# Substitutions in a nanobody designed against a ribonuclease P protein

The target was the ribonuclease P protein component from Bacteroidota: MVLQSKKIKRLKGKIKFNAVFNASSVIKTDFLILRLIKNDKIEHLEVAVAVSKKLFKRAVDRNKIKRLLKEAIKKNKEDISFSGQCLFLYKGLKLPDLSLLIKEVNSLISKV

The starting nanobody, numbered sequentially, was: EVQLVESGGGLVQAGGSLRLSCVASGITISDDDMAWYRQPPGNERDWVATIFTEYTGYADSVKGRFTVSRDNAKNTLYLQMNSLEPEDTATYYCWDENKQIWGQGTLVTVSS

All structures and binding outcomes were predicted computationally, and none was measured experimentally.

## Trial 1: Trp50, Gln52 and His55

The binder received tryptophan in place of Thr50, glutamine in place of Phe52 and histidine in place of Tyr55. In the target, Thr50 had touched Ile15; Phe52 had touched Ile15, Lys16, Ala19 and Gln85; and Tyr55 had touched Ala19 and Ile37. Predicted affinity turned out lower. No reliable pose emerged, perhaps because polar groups suited this partly hydrophobic surface poorly.

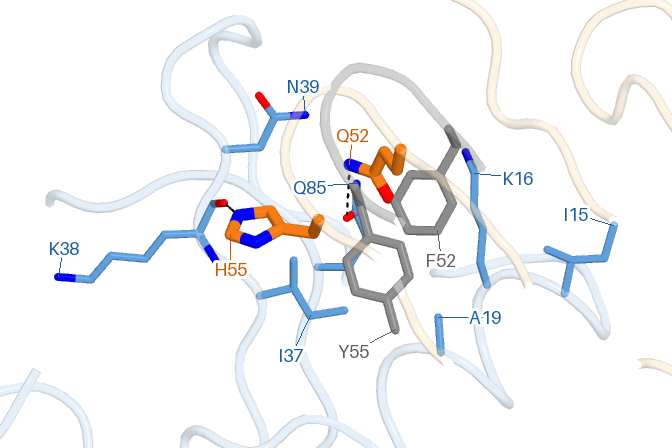
Gln52 and His55 near target Ile15, Ala19 and Ile37, with old side chains gray, new ones orange and target residues blue. Throughout, dashed lines are the polar contacts of just the one model drawn; a bond that most other predictions lack is treated as absent in the text.

## Trial 2: Phe35, Ser50 and Leu52

The starting binder took phenylalanine in place of Ala35, serine in place of Thr50 and leucine in place of Phe52, all previously against target Ile15. Modelled engagement waned. The placement was uncertain, and crowding at position 35 was one possible cause.

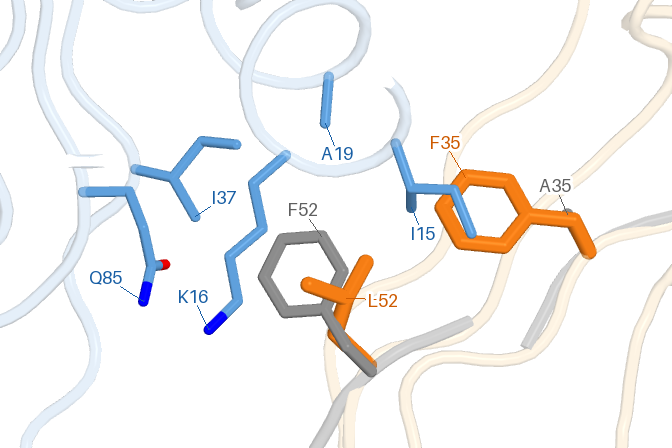
Leu52 and Phe35 overlaid on the earlier pose near target Ile15 and Ala19.

## Trial 3: Gln33, Phe55 and Thr97

This trial put glutamine in place of Asp33, phenylalanine in place of Tyr55 and threonine in place of Glu97. Asp33 had formed a salt bridge with target Lys16, and Glu97 a hydrogen bond to the target's Lys14 backbone. Predicted affinity declined from the best design so far. No dependable complex formed, possibly because two acids facing a lysine-rich segment were lost.

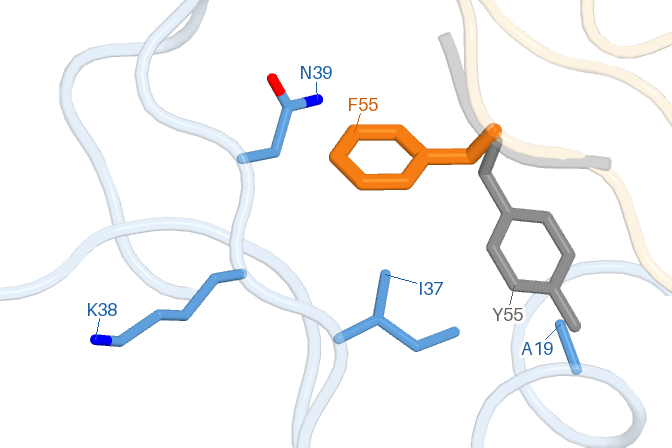
Phe55 overlaid on the earlier pose near target Ala19 and Ile37.

## Trial 4: Trp33, Tyr50 and Phe95

Tryptophan stood in place of Asp33, the partner of target Lys16, with tyrosine in place of Thr50 and phenylalanine in place of Trp95, both neighbours of target Ile15. According to the prediction, the binder held the target less well. Its pose was unresolved, and either added bulk or the missing salt bridge could have contributed.

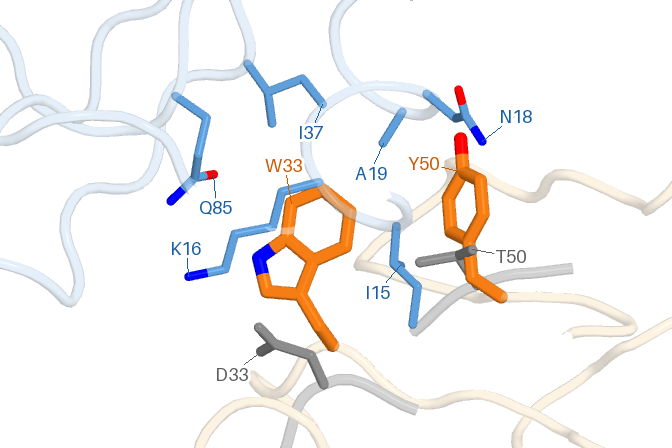
Trp33 and Tyr50 near target Ile15 and Lys16.

## Trial 5: Leu50

The sole substitution was leucine in place of Thr50, which had rested against target Ile15. The predicted verdict on binding was favorable, and this became the best design so far. Leucine reached target Asn18 and Ala19 as well as Ile15, probably because its longer, nonpolar chain suited that helix face. Binder Asp33 also met target Ile15, and Glu97 gained a hydrogen bond to that residue's backbone.

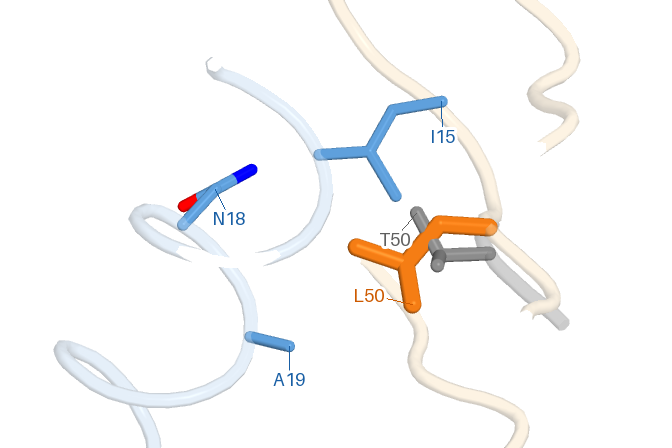
Leu50 beside target Ile15, Asn18 and Ala19.

## Trial 6: Thr50, Thr54 and Phe97

The binder received threonine in place of Leu50, threonine in place of Glu54 and phenylalanine in place of Glu97. Leu50 had covered target Ile15, Glu54 had paired with target Lys41, and Glu97 had bonded to the target backbone. Binding was expected to be much poorer. No credible pose remained, plausibly because phenylalanine could not accept those hydrogen bonds.

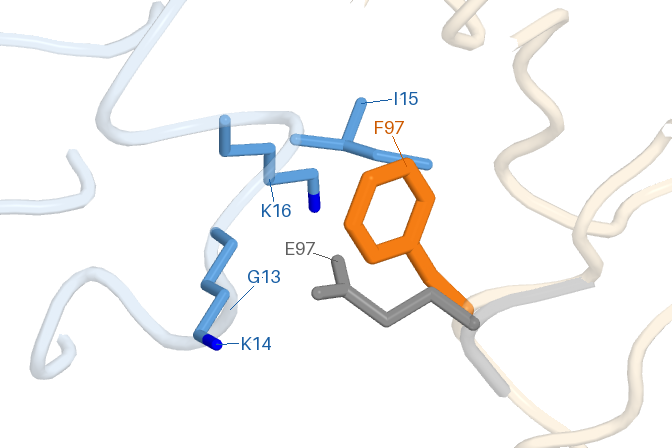
Phe97 overlaid on the earlier pose near target Gly13 to Lys16.

## Trial 7: Ile34, Gly35 and Phe95

The Leu50 design took isoleucine in place of Met34, glycine in place of Ala35 and phenylalanine in place of Trp95. Ala35 had lain against target Ile15, which the others only grazed. Predicted affinity came out lower. The pose was uncertain, and the contacts offered no explanation.

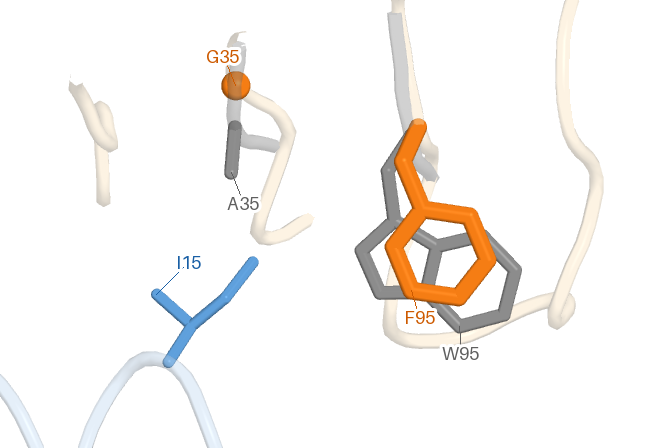
Gly35 and Phe95 overlaid on the earlier pose near target Ile15.

## Trial 8: Tyr33, Ser52 and Gln53

This trial put tyrosine in place of Asp33, serine in place of Phe52 and glutamine in place of Thr53. Asp33 and Phe52 had both contacted target Lys16, while Thr53 brushed target Asn39. Computed engagement fell sharply. No reliable complex emerged, perhaps because a salt bridge and a broad aromatic contact disappeared together.

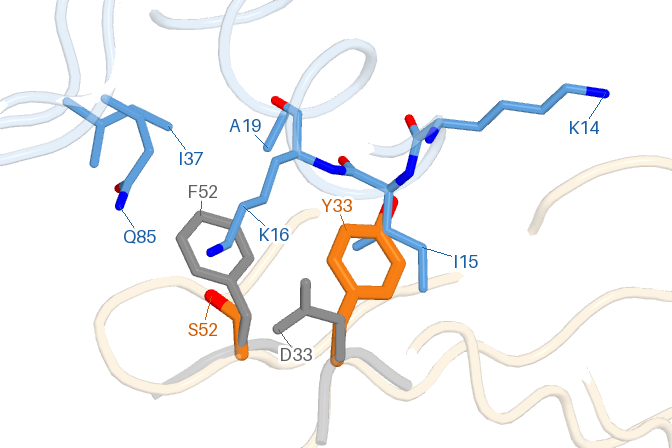
Tyr33 and Ser52 overlaid on the earlier pose near target Lys16 and Ala19.

## Trial 9: Gly35, Ala50 and Phe95

Glycine stood in place of Ala35, alanine in place of Leu50 and phenylalanine in place of Trp95, all around target Ile15. Predicted affinity improved on the best design so far, and all three were retained. Gly35 and Ala50 only skimmed Ile15, but Phe95 settled against it, and binder Trp47 reached target Ala19 and Asn22. Smaller side chains may together have let the helix seat more closely, although none could be credited individually.

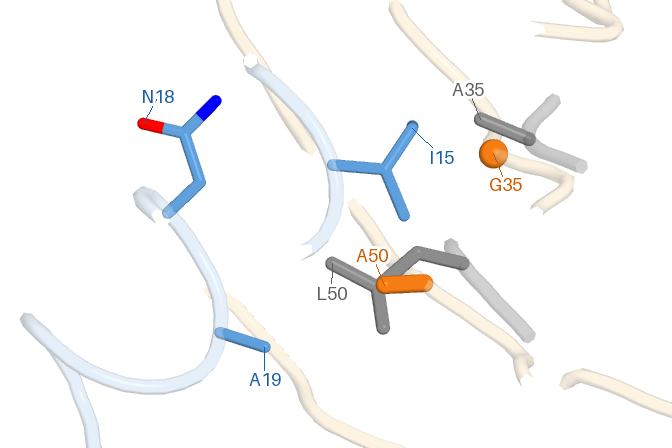
Ala50 and Gly35 near target Ile15, Asn18 and Ala19.

## Trial 10: Asn31, Ala35 and Asn97

The binder received asparagine in place of Asp31, alanine in place of Gly35 and asparagine in place of Glu97. Asp31 had lacked a steady contact, Gly35 had grazed target Ile15, and Glu97 had bonded to the target backbone. The model made this binder far worse at holding the target. Its placement was unclear, possibly reflecting lost negative charge.

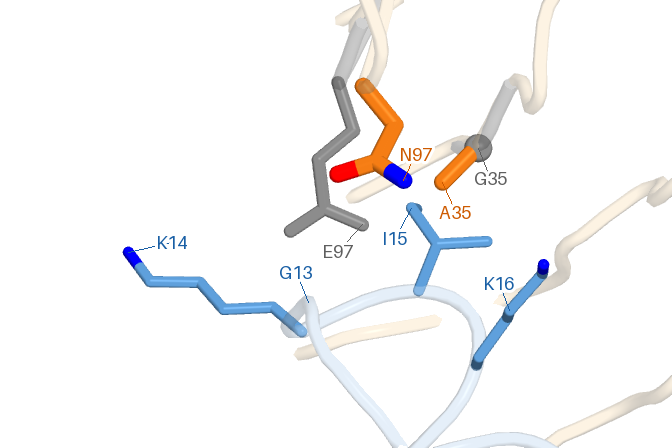
Asn97 and Ala35 overlaid on the earlier pose near target Gly13 to Lys16.

## Trial 11: Arg35, Ser54 and Tyr95

This variant had arginine in place of Gly35 and tyrosine in place of Phe95, both beside target Ile15, and serine in place of Glu54, the partner of target Lys41. The computed verdict was strongly unfavorable. No trustworthy pose was found, and a long cation probably fitted badly beside an isoleucine flanked by lysines.

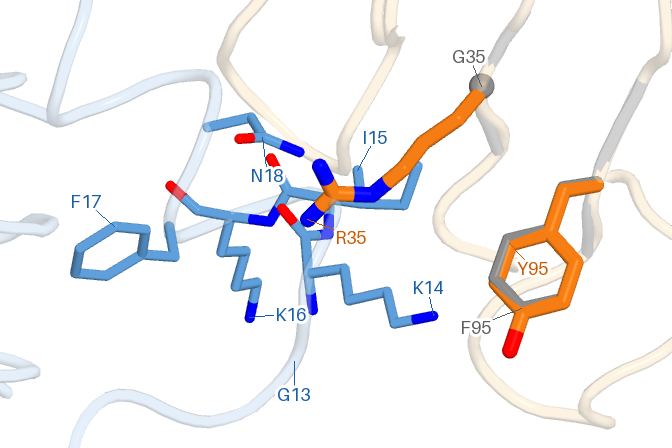
Arg35 and Tyr95 overlaid on the earlier pose near target Lys14, Ile15 and Lys16.

## Trial 12: Ser54, Trp95 and Phe97

The substitutions were serine in place of Glu54, tryptophan in place of Phe95 and phenylalanine in place of Glu97. The originals had contacted the target's Lys41, Ile15 and Gly13 to Ile15, respectively. Binding was predicted to be far poorer. The pose was unresolved, again suggesting that position 97 needed a hydrogen-bond acceptor.

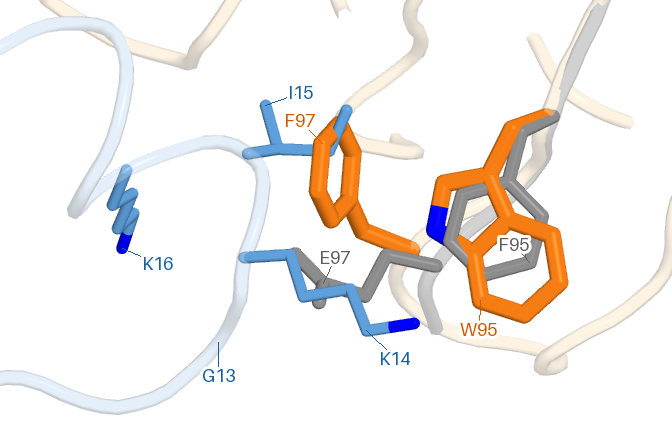
Phe97 and Trp95 overlaid on the earlier pose near target Gly13 to Lys16.

## Trial 13: Leu55

This trial put leucine in place of Tyr55, which had spanned target Ala19 and Ile37. Predicted affinity proved lower. Leucine kept target Ile37 and met Asn39 but left Ala19, while binder Phe95 lost its packing against target Ile15. The broader ring may have steadied the whole interface.

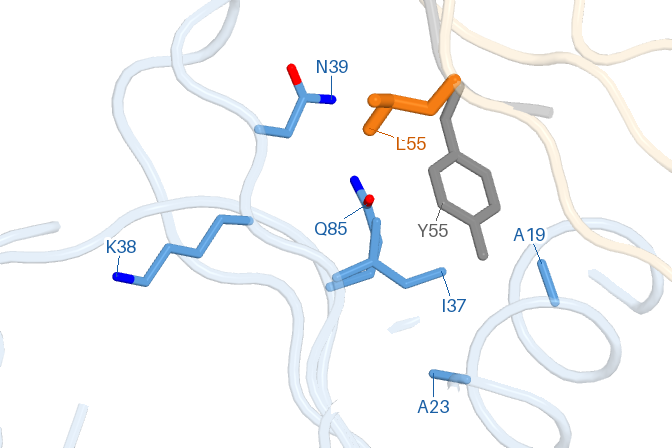
Leu55 near target Ala19, Ile37 and Asn39.

## Trial 14: Leu35

The trial 9 design took leucine in place of Gly35, which had lightly touched target Ile15. Modelled engagement weakened greatly, with no dependable pose. This isolated substitution suggested that position 35 had little room for bulk.

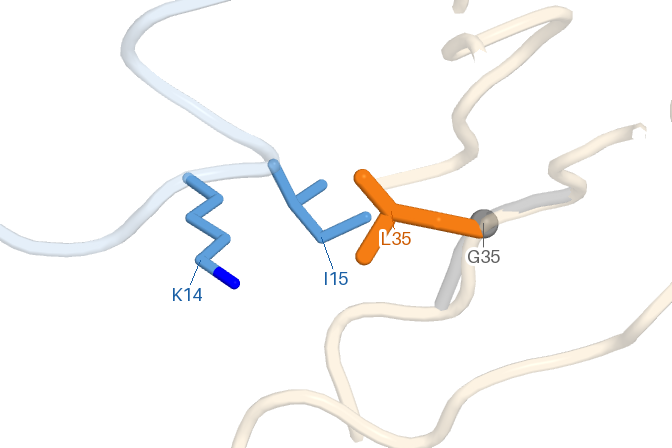
Leu35 overlaid on the earlier pose near target Lys14 and Ile15.

## Trial 15: Ile34

Isoleucine stood in place of Met34, another marginal neighbour of target Ile15. Predicted affinity rose above the best design so far, and the substitution was kept. Its own contact remained faint, so the effect was probably indirect. Binder Tyr37 now lay against target Lys14 and hydrogen-bonded to Asn18, and the Thr53 backbone bonded to target Asn39, although Tyr55 left target Ala19.

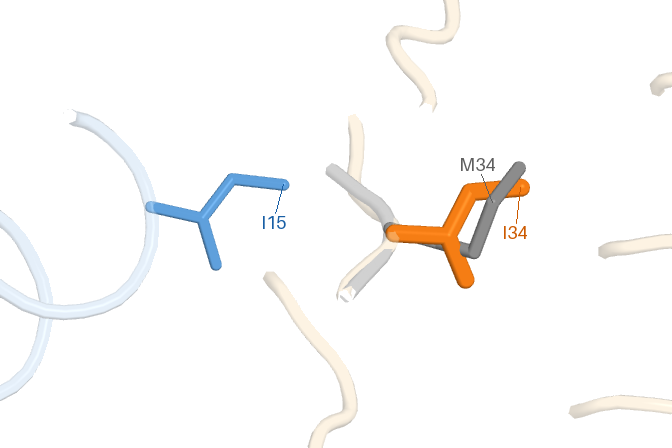
Ile34 near target Ile15.

## Trial 16: Thr50, Phe53 and Trp95

The binder received threonine in place of Ala50, phenylalanine in place of Thr53 and tryptophan in place of Phe95. Ala50 had skimmed target Ile15, Thr53 had met target Asn39 and Ile42, and Phe95 had covered target Lys14 and Ile15. The prediction indicated a far weaker hold. No reliable placement emerged, perhaps because every side chain had grown.

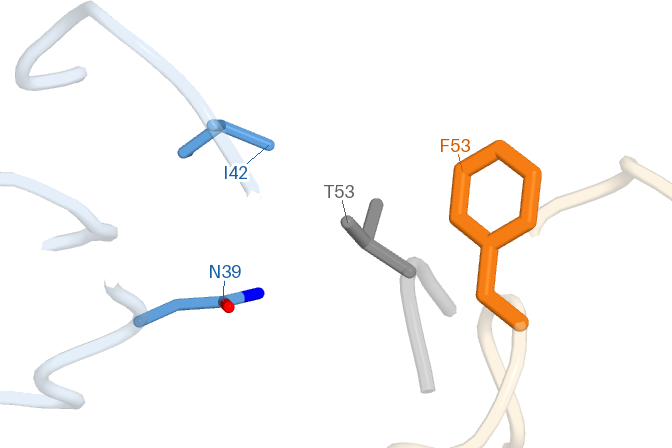
Phe53 overlaid on the earlier pose near target Asn39 and Ile42.

## Trial 17: Gly53, Ser54 and Asp97

This trial put glycine in place of Thr53, serine in place of Glu54 and aspartate in place of Glu97. In the target, Thr53 had touched Asn39 and Ile42, Glu54 had brushed Lys41, and Glu97 had bonded to the Lys14 and Ile15 backbone. The predicted verdict was favorable, and all three were kept.

Gly53 and Ser54 made no steady contacts, whereas Asp97 preserved the backbone bonds. Binder Asp33 and Ala50 closed on target Ile15, and Tyr37 on target Asn18, while Lys63 lost a hydrogen bond to the target's Asn22 backbone. A shorter acid and a looser loop may jointly have tightened the central fit.

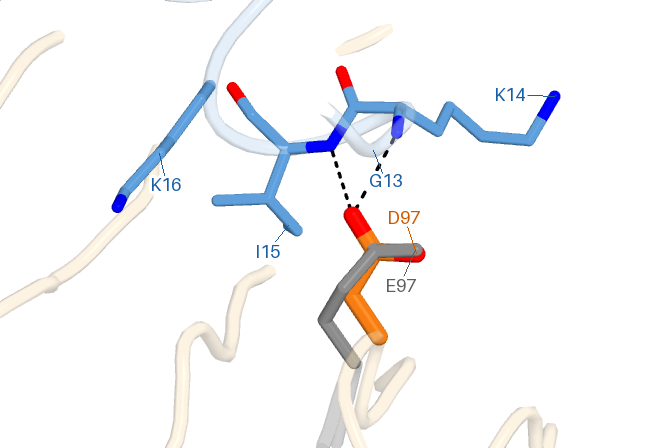
Asp97 beside target Gly13 to Lys16.

## What the predictions favored

The best design carried Ile34, Gly35, Ala50, Gly53, Ser54, Phe95 and Asp97, and was confidently modelled, with far better predicted binding than the start: EVQLVESGGGLVQAGGSLRLSCVASGITISDDDIGWYRQPPGNERDWVAAIFGSYTGYADSVKGRFTVSRDNAKNTLYLQMNSLEPEDTATYYCFDDNKQIWGQGTLVTVSS

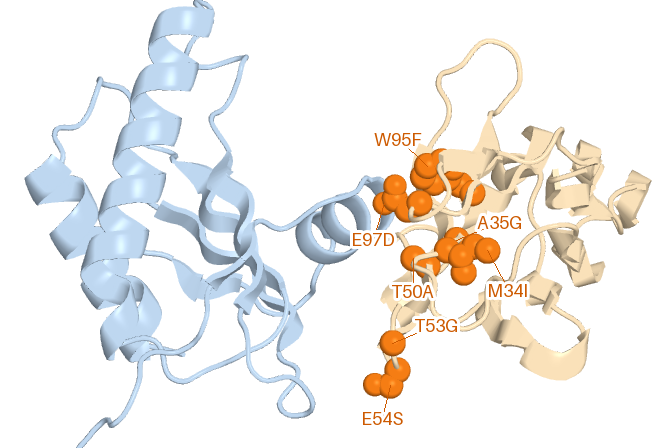
The final complex, with the target pale blue, the binder pale orange and substituted side chains as orange spheres.

The predictions favored enclosing target Ile15 with small residues at binder positions 35 and 50 and phenylalanines at 52 and 95, with isoleucine nearby at 34. Leucine had also served at 50 before its neighbours shrank. Acids were preferred at 33, for target Lys16, and at 97, for the backbone of Lys14 and Ile15. The binder's framework aromatics Tyr37, Trp47 and Trp102 together covered more of the helix, from Lys14 to Asn22, while Tyr55 rested on target Ile37. Contacts from positions 53 and 54 appeared dispensable.

The predictions argued most directly against bulk at 35 and leucine at 55. Removing the acid at 33 or 97, or replacing Phe52, always accompanied poorer predicted binding, but only ever in combination with other substitutions.